Interviewer: What surface does this antibody Fv cover on eukaryotic translation initiation factor 1?

Designer: A hydrophobic patch formed by two helices and their adjoining loops, rimmed by lysines and acidic residues. All structures and effects discussed here come from computation, not experiment.

Interviewer: Each chain is numbered sequentially, not by an antibody scheme. The target is: AGALANGAYPFADASKGDDLLPAGTEDYIHIRIQQRNGRKTLTTVQGIADDYDKKKLVKAFKKKFACNGTVIEHPEYGEVIQLQGDQRKNICQFLVEIGLAKDDQLKVHGF

The starting Fv is: VH: QVQLVQSGAEVKKPGSSVKVSCKASGGTFSDSSMHWVRQAPGQGLEWIGRILLEFGGANYNQKFKGRATITADKSTSTAYMELSSLRSEDTAVYYCARWDYYSETSAFYWGQGTLVTVSS VL: QIQLTQSPSSLSASVGDRVTITCSASSSVSKIYWYQQKPGKAPKAWIYYTSNLASGVPSRFSGSGSGTDYTLTISSLQPEDFATYYCQQAWSILSTFGGGTKVEIK

In silico complex, binder last:
């Protein structure tokens, strides 16, 4: 349990592996922060493939990160996961740990 | 106490498909991924792909993309691997292997293997 | 995708010999797993996370390495050690196995 908080991130030297993500496959998982004046920070996760159960992922995120969250429908991006707070590091660690994504498939945006 | 029991041996013609099942009993299904690995006669182990048992989604060795389909049925604790457009080179023992992604020991539970023979 | 090359593909050795098997990755990896397989049986986890022995594995086995180069060593080969050994990188999004090393009686 505590090991996840102690930087169980994939090693950078292994992230260079030739994973055969084709050139022109711009399907990164995008992790963004949203801040609005007078409102709490939100984190969004865009680009998780449609064959994953995003509702169950949100349930796991909420439990593991002790935050609120939901799946929203975005006009341009389709289904997007939205979590309360700045969950960028937590999401990256979890997605890599369970093998849903490699470190080099995650695009973390923001400040 | 965790057991993986696979479906029986199959003989298939070239061009057909095969679907191998792997039923899990014991343990916690949801904290694991199910992997598929094959071994042609006299050859080494070849990873085909995996599915996350709780969250779905499948990842494949590029060699098998377009021919392999990995699925799971949570209600029956069963994972499936379907391989289409079979050729003689696909003759192999097909193993399922369950991996608990929270375990530090990476204790793998292997199924008994399913022989698939592709012959005309 | 990372390729793993095992050397040698086979070897003949006598009981009591020191045996070293190598696994070289095409690019750097963080950890390697080793499996033992006997004919007609499913593989068994043998060494996890590069150097940790799985439960029940004799202390004559050891694993080491980093980056691209990893080894499995048997300090004094015993009759029950005659088997094929496979290395494997990561149970992450993509995984690969080495080609195997068959250890035979001389």
């Amino acid at each position: 349990a505590g090991a996840l908080a102690n930087g169980a991130y994939p090693f950078a030297d292994a992230s260079k592996g030739d994973d055969l993500l084709p050139a022109g496959t711009e399907d990164y998982i995008h992790i963004r922060i949203q801040q609005r004046n007078g409102r709490k920070t939100l984190t969004t996760v865009q680009g998780i493939a449609d064959d994953y159960d995003k509702k169950k992922l949100v349930k796991a995120f909420k439990k593991k990160f002790a935050c609120n969250g939901t799946v929203i429908e975005h006009p341009e991006y389709g289904e997007v996961i939205q979590l309360q707070g700045d969950q960028r590091k937590n999401i990256c660690q979890f997605l890599v740990e369970i093998g849903l994504a490699k470190d080099d498939q995650l695009k973390v945006h923001g400040f | 106490q965790v057991q993986l029991v696979q479906s029986g041996a199959e003989v298939k013609k070239p061009g057909s498909s095969v679907k191998v099942s792997c039923k899990a009993s014991g343990g916690t299904f949801s904290d694991s991924s199910m992997h598929w690995v094959r071994q042609a006669p006299g050859q080494g182990l070849e990873w085909i792909g995996r599915i996350l048992l709780e969250f779905g989604g499948a990842n494949y060795n590029q060699k098998f993309k377009g021919r392999a389909t990995i699925t799971a049925d949570k209600s029956t604790s069963t994972a499936y691997m379907e391989l289409s457009s079979l050729r003689s080179e696909d003759t192999a023992v097909y193993y399922c292997a369950r991996w608990d992604y929270y375990s530090e020991t990476s204790a793998f539970y292997w199924g008994q293997g399913t022989l698939v023979t592709v012959s005309s | 995708q990372i390729q793993l090359t095992q050397s040698p593909s086979s070897l003949s050795a006598s009981v009591g010999d020191r045996v070293t098997i190598t696994c070289s990755a095409s690019s750097s990896v963080s950890k390697i797993y080793w499996y033992q397989q006997k004919p007609g049986k499913a593989p068994k986890a043998w060494i996890y996370y590069t150097s940790n022995l799985a439960s029940g594995v004799p202390s004559r086995f050891s694993g080491s390495g980093s980056g691209t180069d990893y080894t499995l060593t048997i300090s004094s080969l015993q009759p029950e050690d005659f088997a094929t050994y496979y290395c494997q990188q990561a149970w992450s999004i993509l995984s690969t196995f080495g080609g195997g090393t068959k250890v035979e009686i001389k």

With that as the reference, what does VH Y102L in CDR-H3 do?

Designer: It is predicted to impair binding greatly. The tyrosine rests against target E97, and the leucine mutant has no reliable modelled placement. A smaller, branched side chain may be a poor substitute for the ring's broad face.

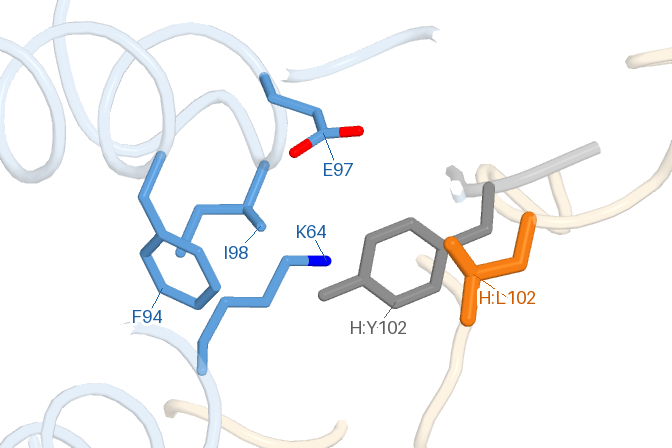
VH Y102L laid onto the reference pose, with the old side chain gray, the new one orange, and target K64, F94, E97 and I98 blue. Dashes in these pictures mark polar contacts in a single prediction; the text follows the consensus of the predictions, so the two can differ.

Interviewer: And VH Y102M together with VH A58T in CDR-H2?

Designer: That mutant is a far poorer predicted binder. Methionine lies against target A60, K63 and K64 instead of E97, and VH 58 loses its backbone hydrogen bond to target D51. The Fv shifts, gaining some hydrophobic contacts but losing the hydrogen bonds of VH R50. Neither substitution can be blamed alone.

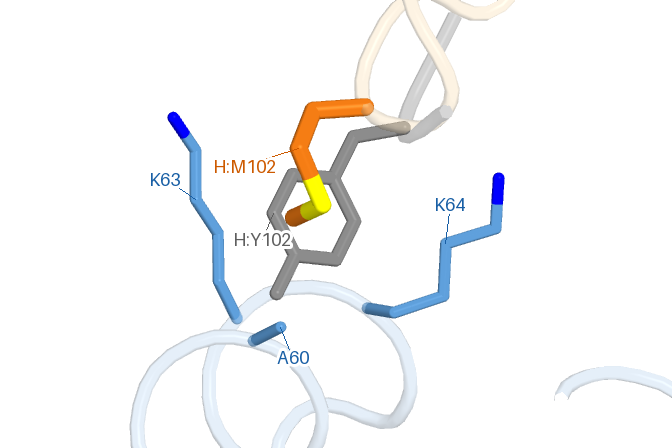
VH Y102M near target A60, K63 and K64, with the reference laid onto the mutant's pose.

Interviewer: What about VH G57E in CDR-H2?

Designer: Much weaker binding is expected. The glycine's backbone hydrogen-bonds to that of target D51, while the mutant's placement is uncertain. Such a close approach probably leaves little room for a side chain, and an acidic one could also repel the aspartate.

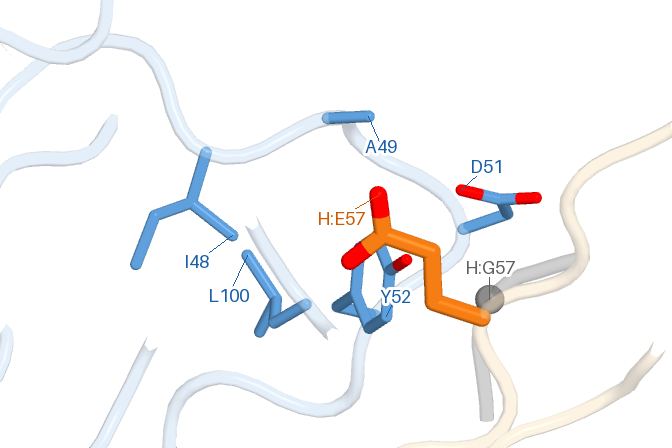
VH G57E laid onto the reference pose, near target A49, D51 and Y52.

Interviewer: How does VL I93P in CDR-L3 fare?

Designer: It outperforms the reference in silico and takes its place. Proline keeps isoleucine's contacts with target A101 and K102 and adds Q105. The Fv shifts, and neighboring VL S92 gains a hydrogen bond to the backbone of target G99. Proline restricts its own backbone, which may hold the loop in a suitable shape.

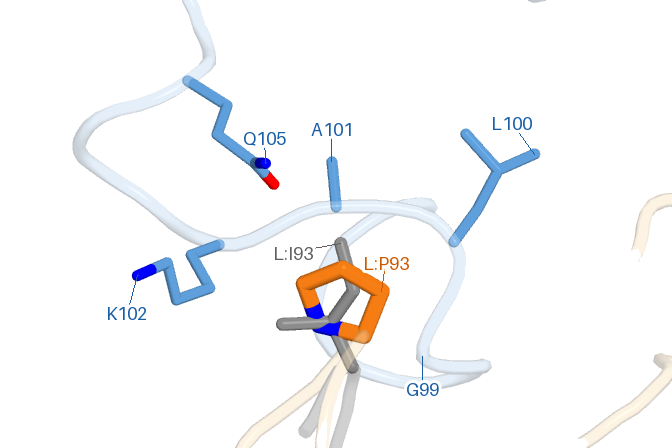
VL I93P beside target G99, A101, K102 and Q105.

Interviewer: What happens with VH W99R in CDR-H3?

Designer: The mutant is predicted to bind more tightly and becomes the reference. Tryptophan makes no consistent target contact, whereas arginine hydrogen-bonds to the backbone of target E97. A polar side chain may suit this helix end better than a bulky indole.

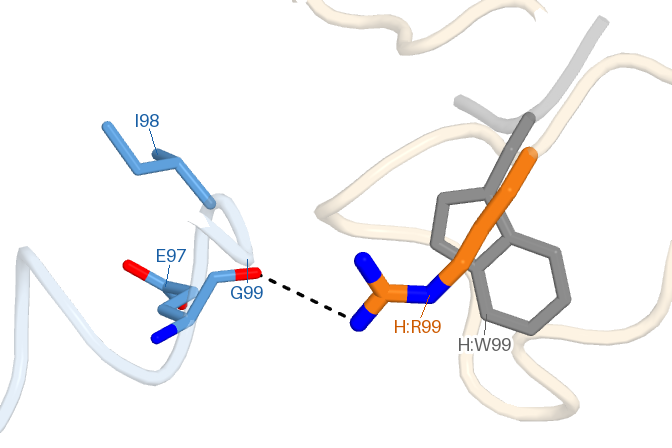
VH W99R beside target E97, I98 and G99.

Interviewer: And VH R50F in CDR-H2?

Designer: It underperforms by a wide margin in silico. Arginine hydrogen-bonds to target Y52 and the backbone of G99, bridging two loops. Phenylalanine cannot make those bonds and only grazes G99, which likely explains the drop. The bond from VH A58 to target D51 also disappears.

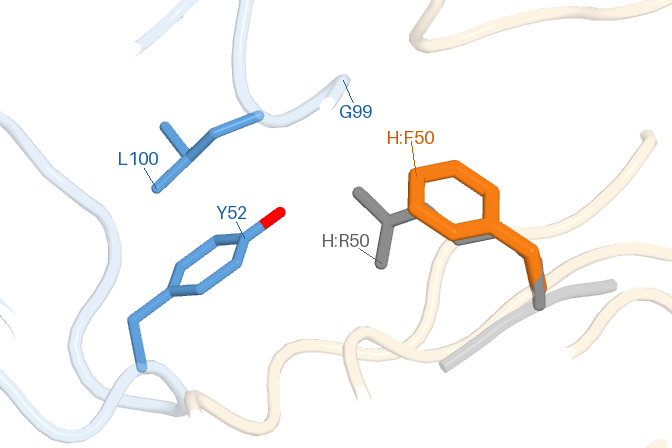
VH R50F near target Y52, G99 and L100.

Interviewer: What does VH L52M do in the same loop?

Designer: It makes a much poorer predicted binder. Both side chains sit against target Y52, I98 and L100, and VH R99 even gains a hydrogen bond, so the contacts don't explain it. Leucine's branched shape may simply fit better.

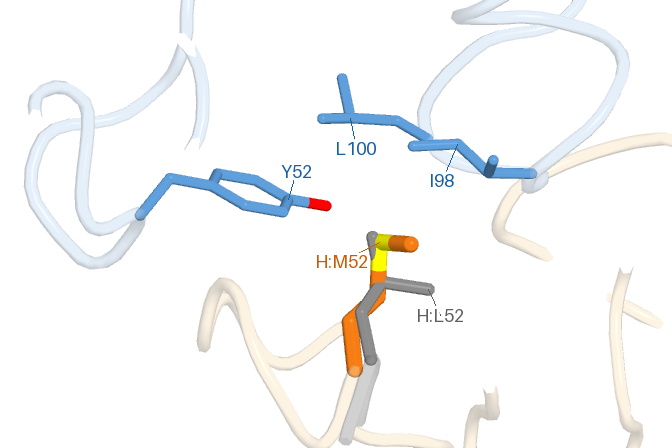
VH L52M among target Y52, I98 and L100.

Interviewer: How about VH Y102L combined with VL P93T?

Designer: The pair is predicted to bind more weakly. Leucine only brushes target E97, where tyrosine makes solid contact. Threonine keeps proline's current contacts with target L100 and A101 but trades Q105 for K102, and VH N59 loses its hydrogen bond to target Y52. Either substitution could contribute.

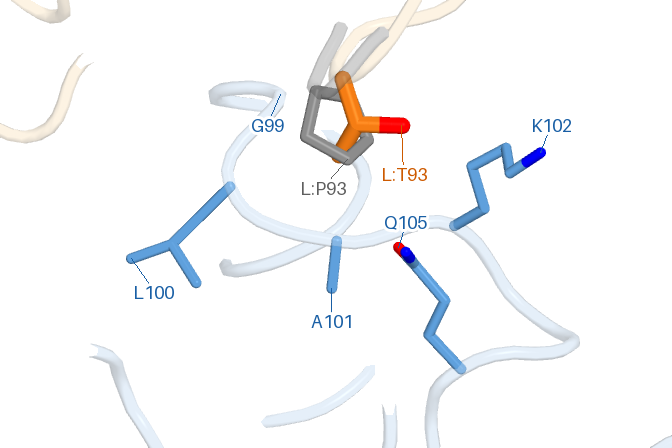
VL P93T beside target L100, A101, K102 and Q105.

Interviewer: And VL W91D with VL S92G, both in CDR-L3?

Designer: Together they are predicted to improve binding, and both enter the reference. Tryptophan has no lasting target contact, while aspartate lies against target K102, where opposite charges may help. Glycine gives up serine's hydrogen bond to target G99 and only skims that loop, and VH A58 loses its bond to target D51. The gain can't be assigned to either substitution alone.

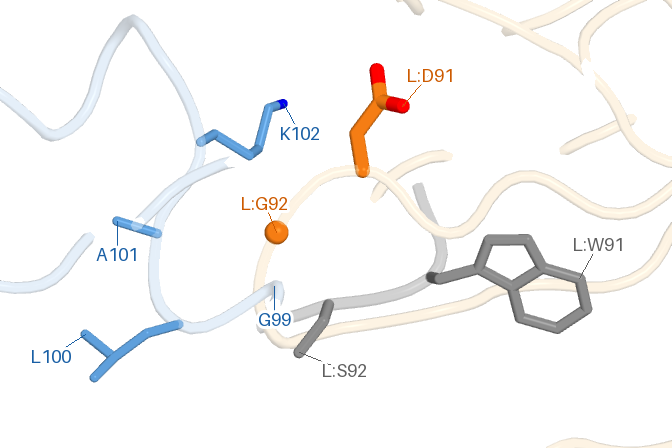
VL W91D and VL S92G near target G99, A101 and K102.

Interviewer: What about VH R50D with VH R99Y?

Designer: This is expected to be a far weaker binder. Both arginines' hydrogen bonds vanish, and neither replacement engages the target consistently. New VL contacts with target K102 and Q105 don't compensate. The result fits a need for VH R50, though the effects aren't separated here.

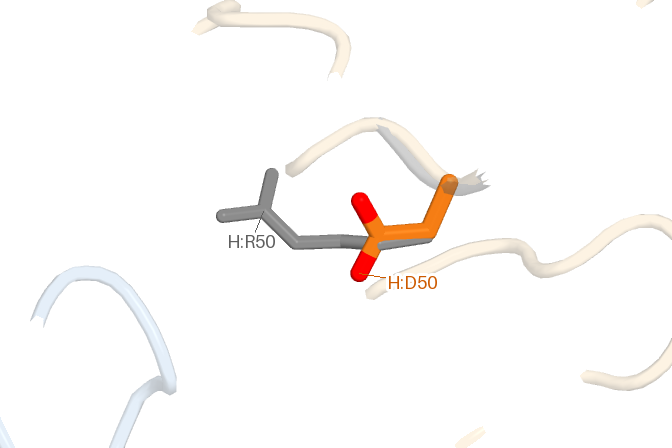
VH R50D with the reference laid onto the mutant's pose and no target residue near enough to draw.

Interviewer: Does VL D91E change anything?

Designer: Predicted binding is about the same, so aspartate stays. Both acids rest against target K102, suggesting that either length fits. VH A58 regains its bond to target D51 without evident benefit.

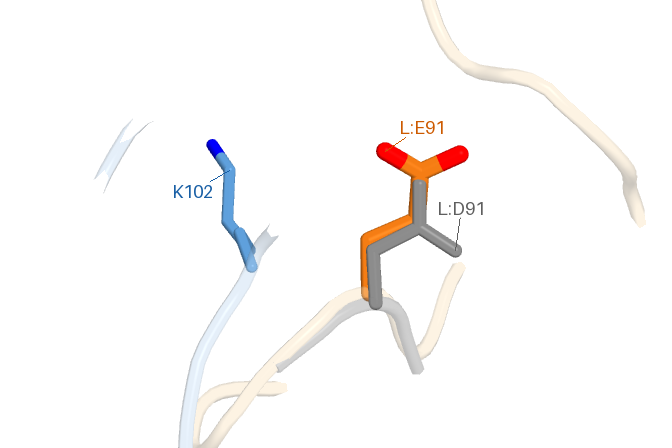
VL D91E beside target K102.

Interviewer: And VH A107P in CDR-H3?

Designer: It performs on a par with the reference in silico and isn't kept. Neither residue makes regular contact with the target, and the loop appears to tolerate proline here.

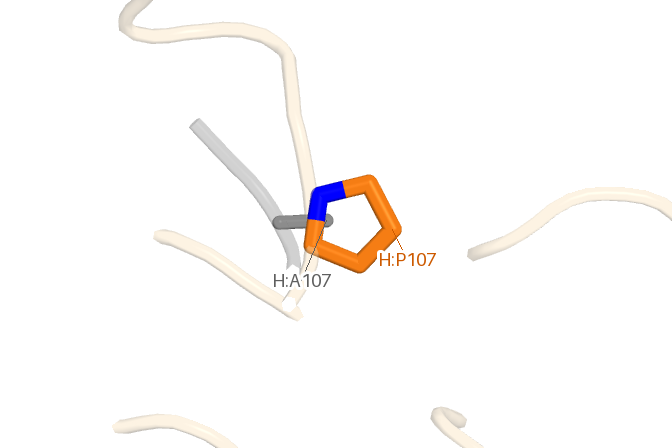
VH A107P, with no target residue near enough to draw.

Interviewer: What does VH Y102F do?

Designer: It leaves expected binding essentially unchanged, so tyrosine stays. Phenylalanine contacts target K64, F94 and I98 as well as E97, and VH R99 gains a salt bridge to E97, yet these additions bring no clear advantage. Set beside the leucine result, this suggests that the ring matters and the hydroxyl is dispensable.

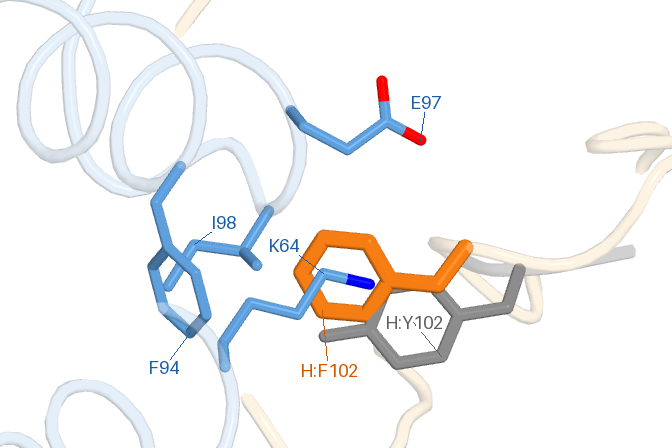
VH Y102F among target K64, F94, E97 and I98.

Interviewer: How about VH F55H with VH G57I, both in CDR-H2?

Designer: They are predicted to impair binding severely, and the mutant can't be placed reliably. In the reference, phenylalanine nestles among target K56, L57, A60, F94 and I98, its backbone bonded to that of D53. Histidine is smaller and more polar, while isoleucine may crowd glycine's approach to target D51. Either could be responsible.

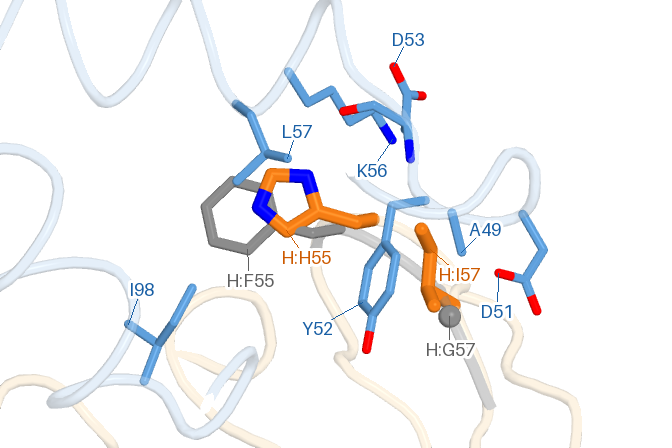
VH F55H and VH G57I laid onto the reference pose, near target D51, D53, K56, L57 and I98.

Interviewer: And VH G57K with VL P93Y?

Designer: That mutant underperforms heavily in silico. Glycine bonds to target D51 and proline touches target A101, but no dependable structure shows what their replacements do. Acidic, hydrophobic and basic residues at VH 57 all accompany large predicted losses, which points to a need for glycine, although only glutamate appears on its own.

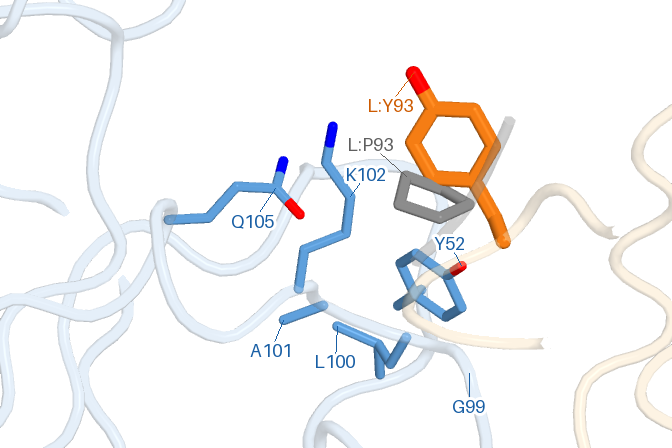
VL P93Y near target Y52, L100, A101 and Q105.

Interviewer: What does VH A58T do by itself?

Designer: It is a comparable predicted binder and isn't carried forward. Alanine only grazes target D51, whereas threonine hydrogen-bonds to it through backbone and side chain, perhaps merely replacing bonds to water. This hints that VH Y102M drives the loss in their pairing, though the reference differs.

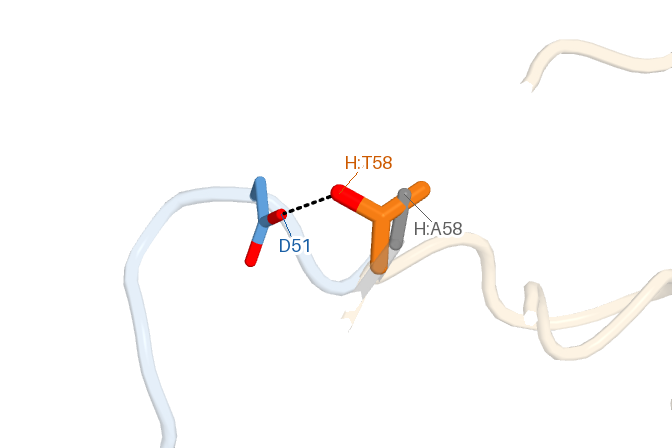
VH A58T beside target D51.

Interviewer: And VH R99H?

Designer: Predicted binding holds about level, and arginine stays. Histidine loses the hydrogen bond to target E97 and forms no stable contact in its place. The benefit of VH W99R may therefore owe more to removing tryptophan than to making that bond.

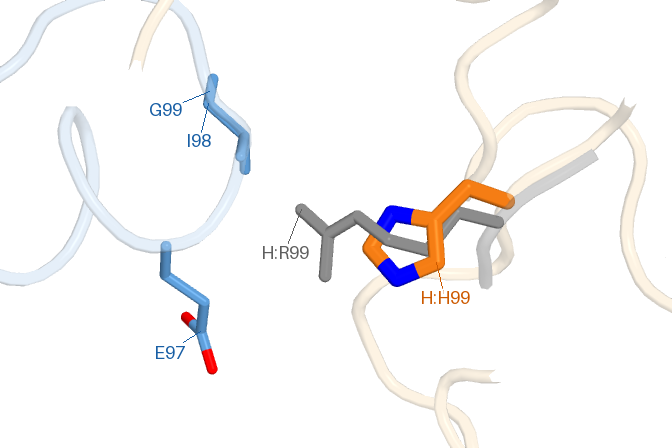
VH R99H near target E97, I98 and G99.

Interviewer: What about VL P93I, restoring the starting residue?

Designer: It is expected to be a weaker binder. Isoleucine touches target L100 as well as proline's partner A101, and VH A58 regains its bond to target D51, but VL D91 loses contact with target K102. That fits the idea that proline positions its neighbors.

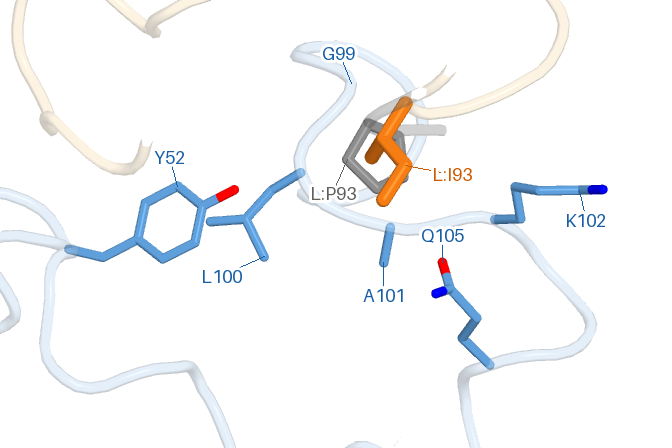
VL P93I beside target L100, A101 and K102.

Interviewer: Which design ranks highest overall?

Designer: The one carrying VH W99R with VL W91D, S92G and I93P. It is predicted to bind far more tightly than the start, and its interface is modelled with confidence.

Its sequences are: VH: QVQLVQSGAEVKKPGSSVKVSCKASGGTFSDSSMHWVRQAPGQGLEWIGRILLEFGGANYNQKFKGRATITADKSTSTAYMELSSLRSEDTAVYYCARRDYYSETSAFYWGQGTLVTVSS VL: QIQLTQSPSSLSASVGDRVTITCSASSSVSKIYWYQQKPGKAPKAWIYYTSNLASGVPSRFSGSGSGTDYTLTISSLQPEDFATYYCQQADGPLSTFGGGTKVEIK

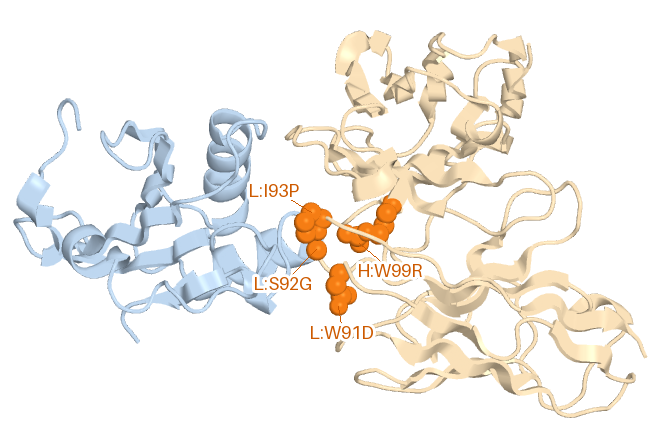
The whole final complex, with the target pale blue, the binder pale orange and side chains that differ from the start as orange spheres.

Interviewer: So what does this target want from a binder?

Designer: The predictions favor a hydrophobic center, with VH F55 between the helices and VH L52 against target Y52, I98 and L100. Around it, they favor VH R50 bonding to target Y52 and G99, glycine at VH 57 against the backbone of target D51, and tyrosine or phenylalanine at VH 102. Arginine or histidine serves at VH 99. In CDR-L3, they prefer proline at VL 93, plus an acid at VL 91 facing target K102 in combination with glycine at VL 92.

They argue against adding a side chain at VH 57, removing the ring at VH 102, replacing VH R50, or even swapping VH L52 for methionine. Extra contacts alone are no reason to expect tighter binding.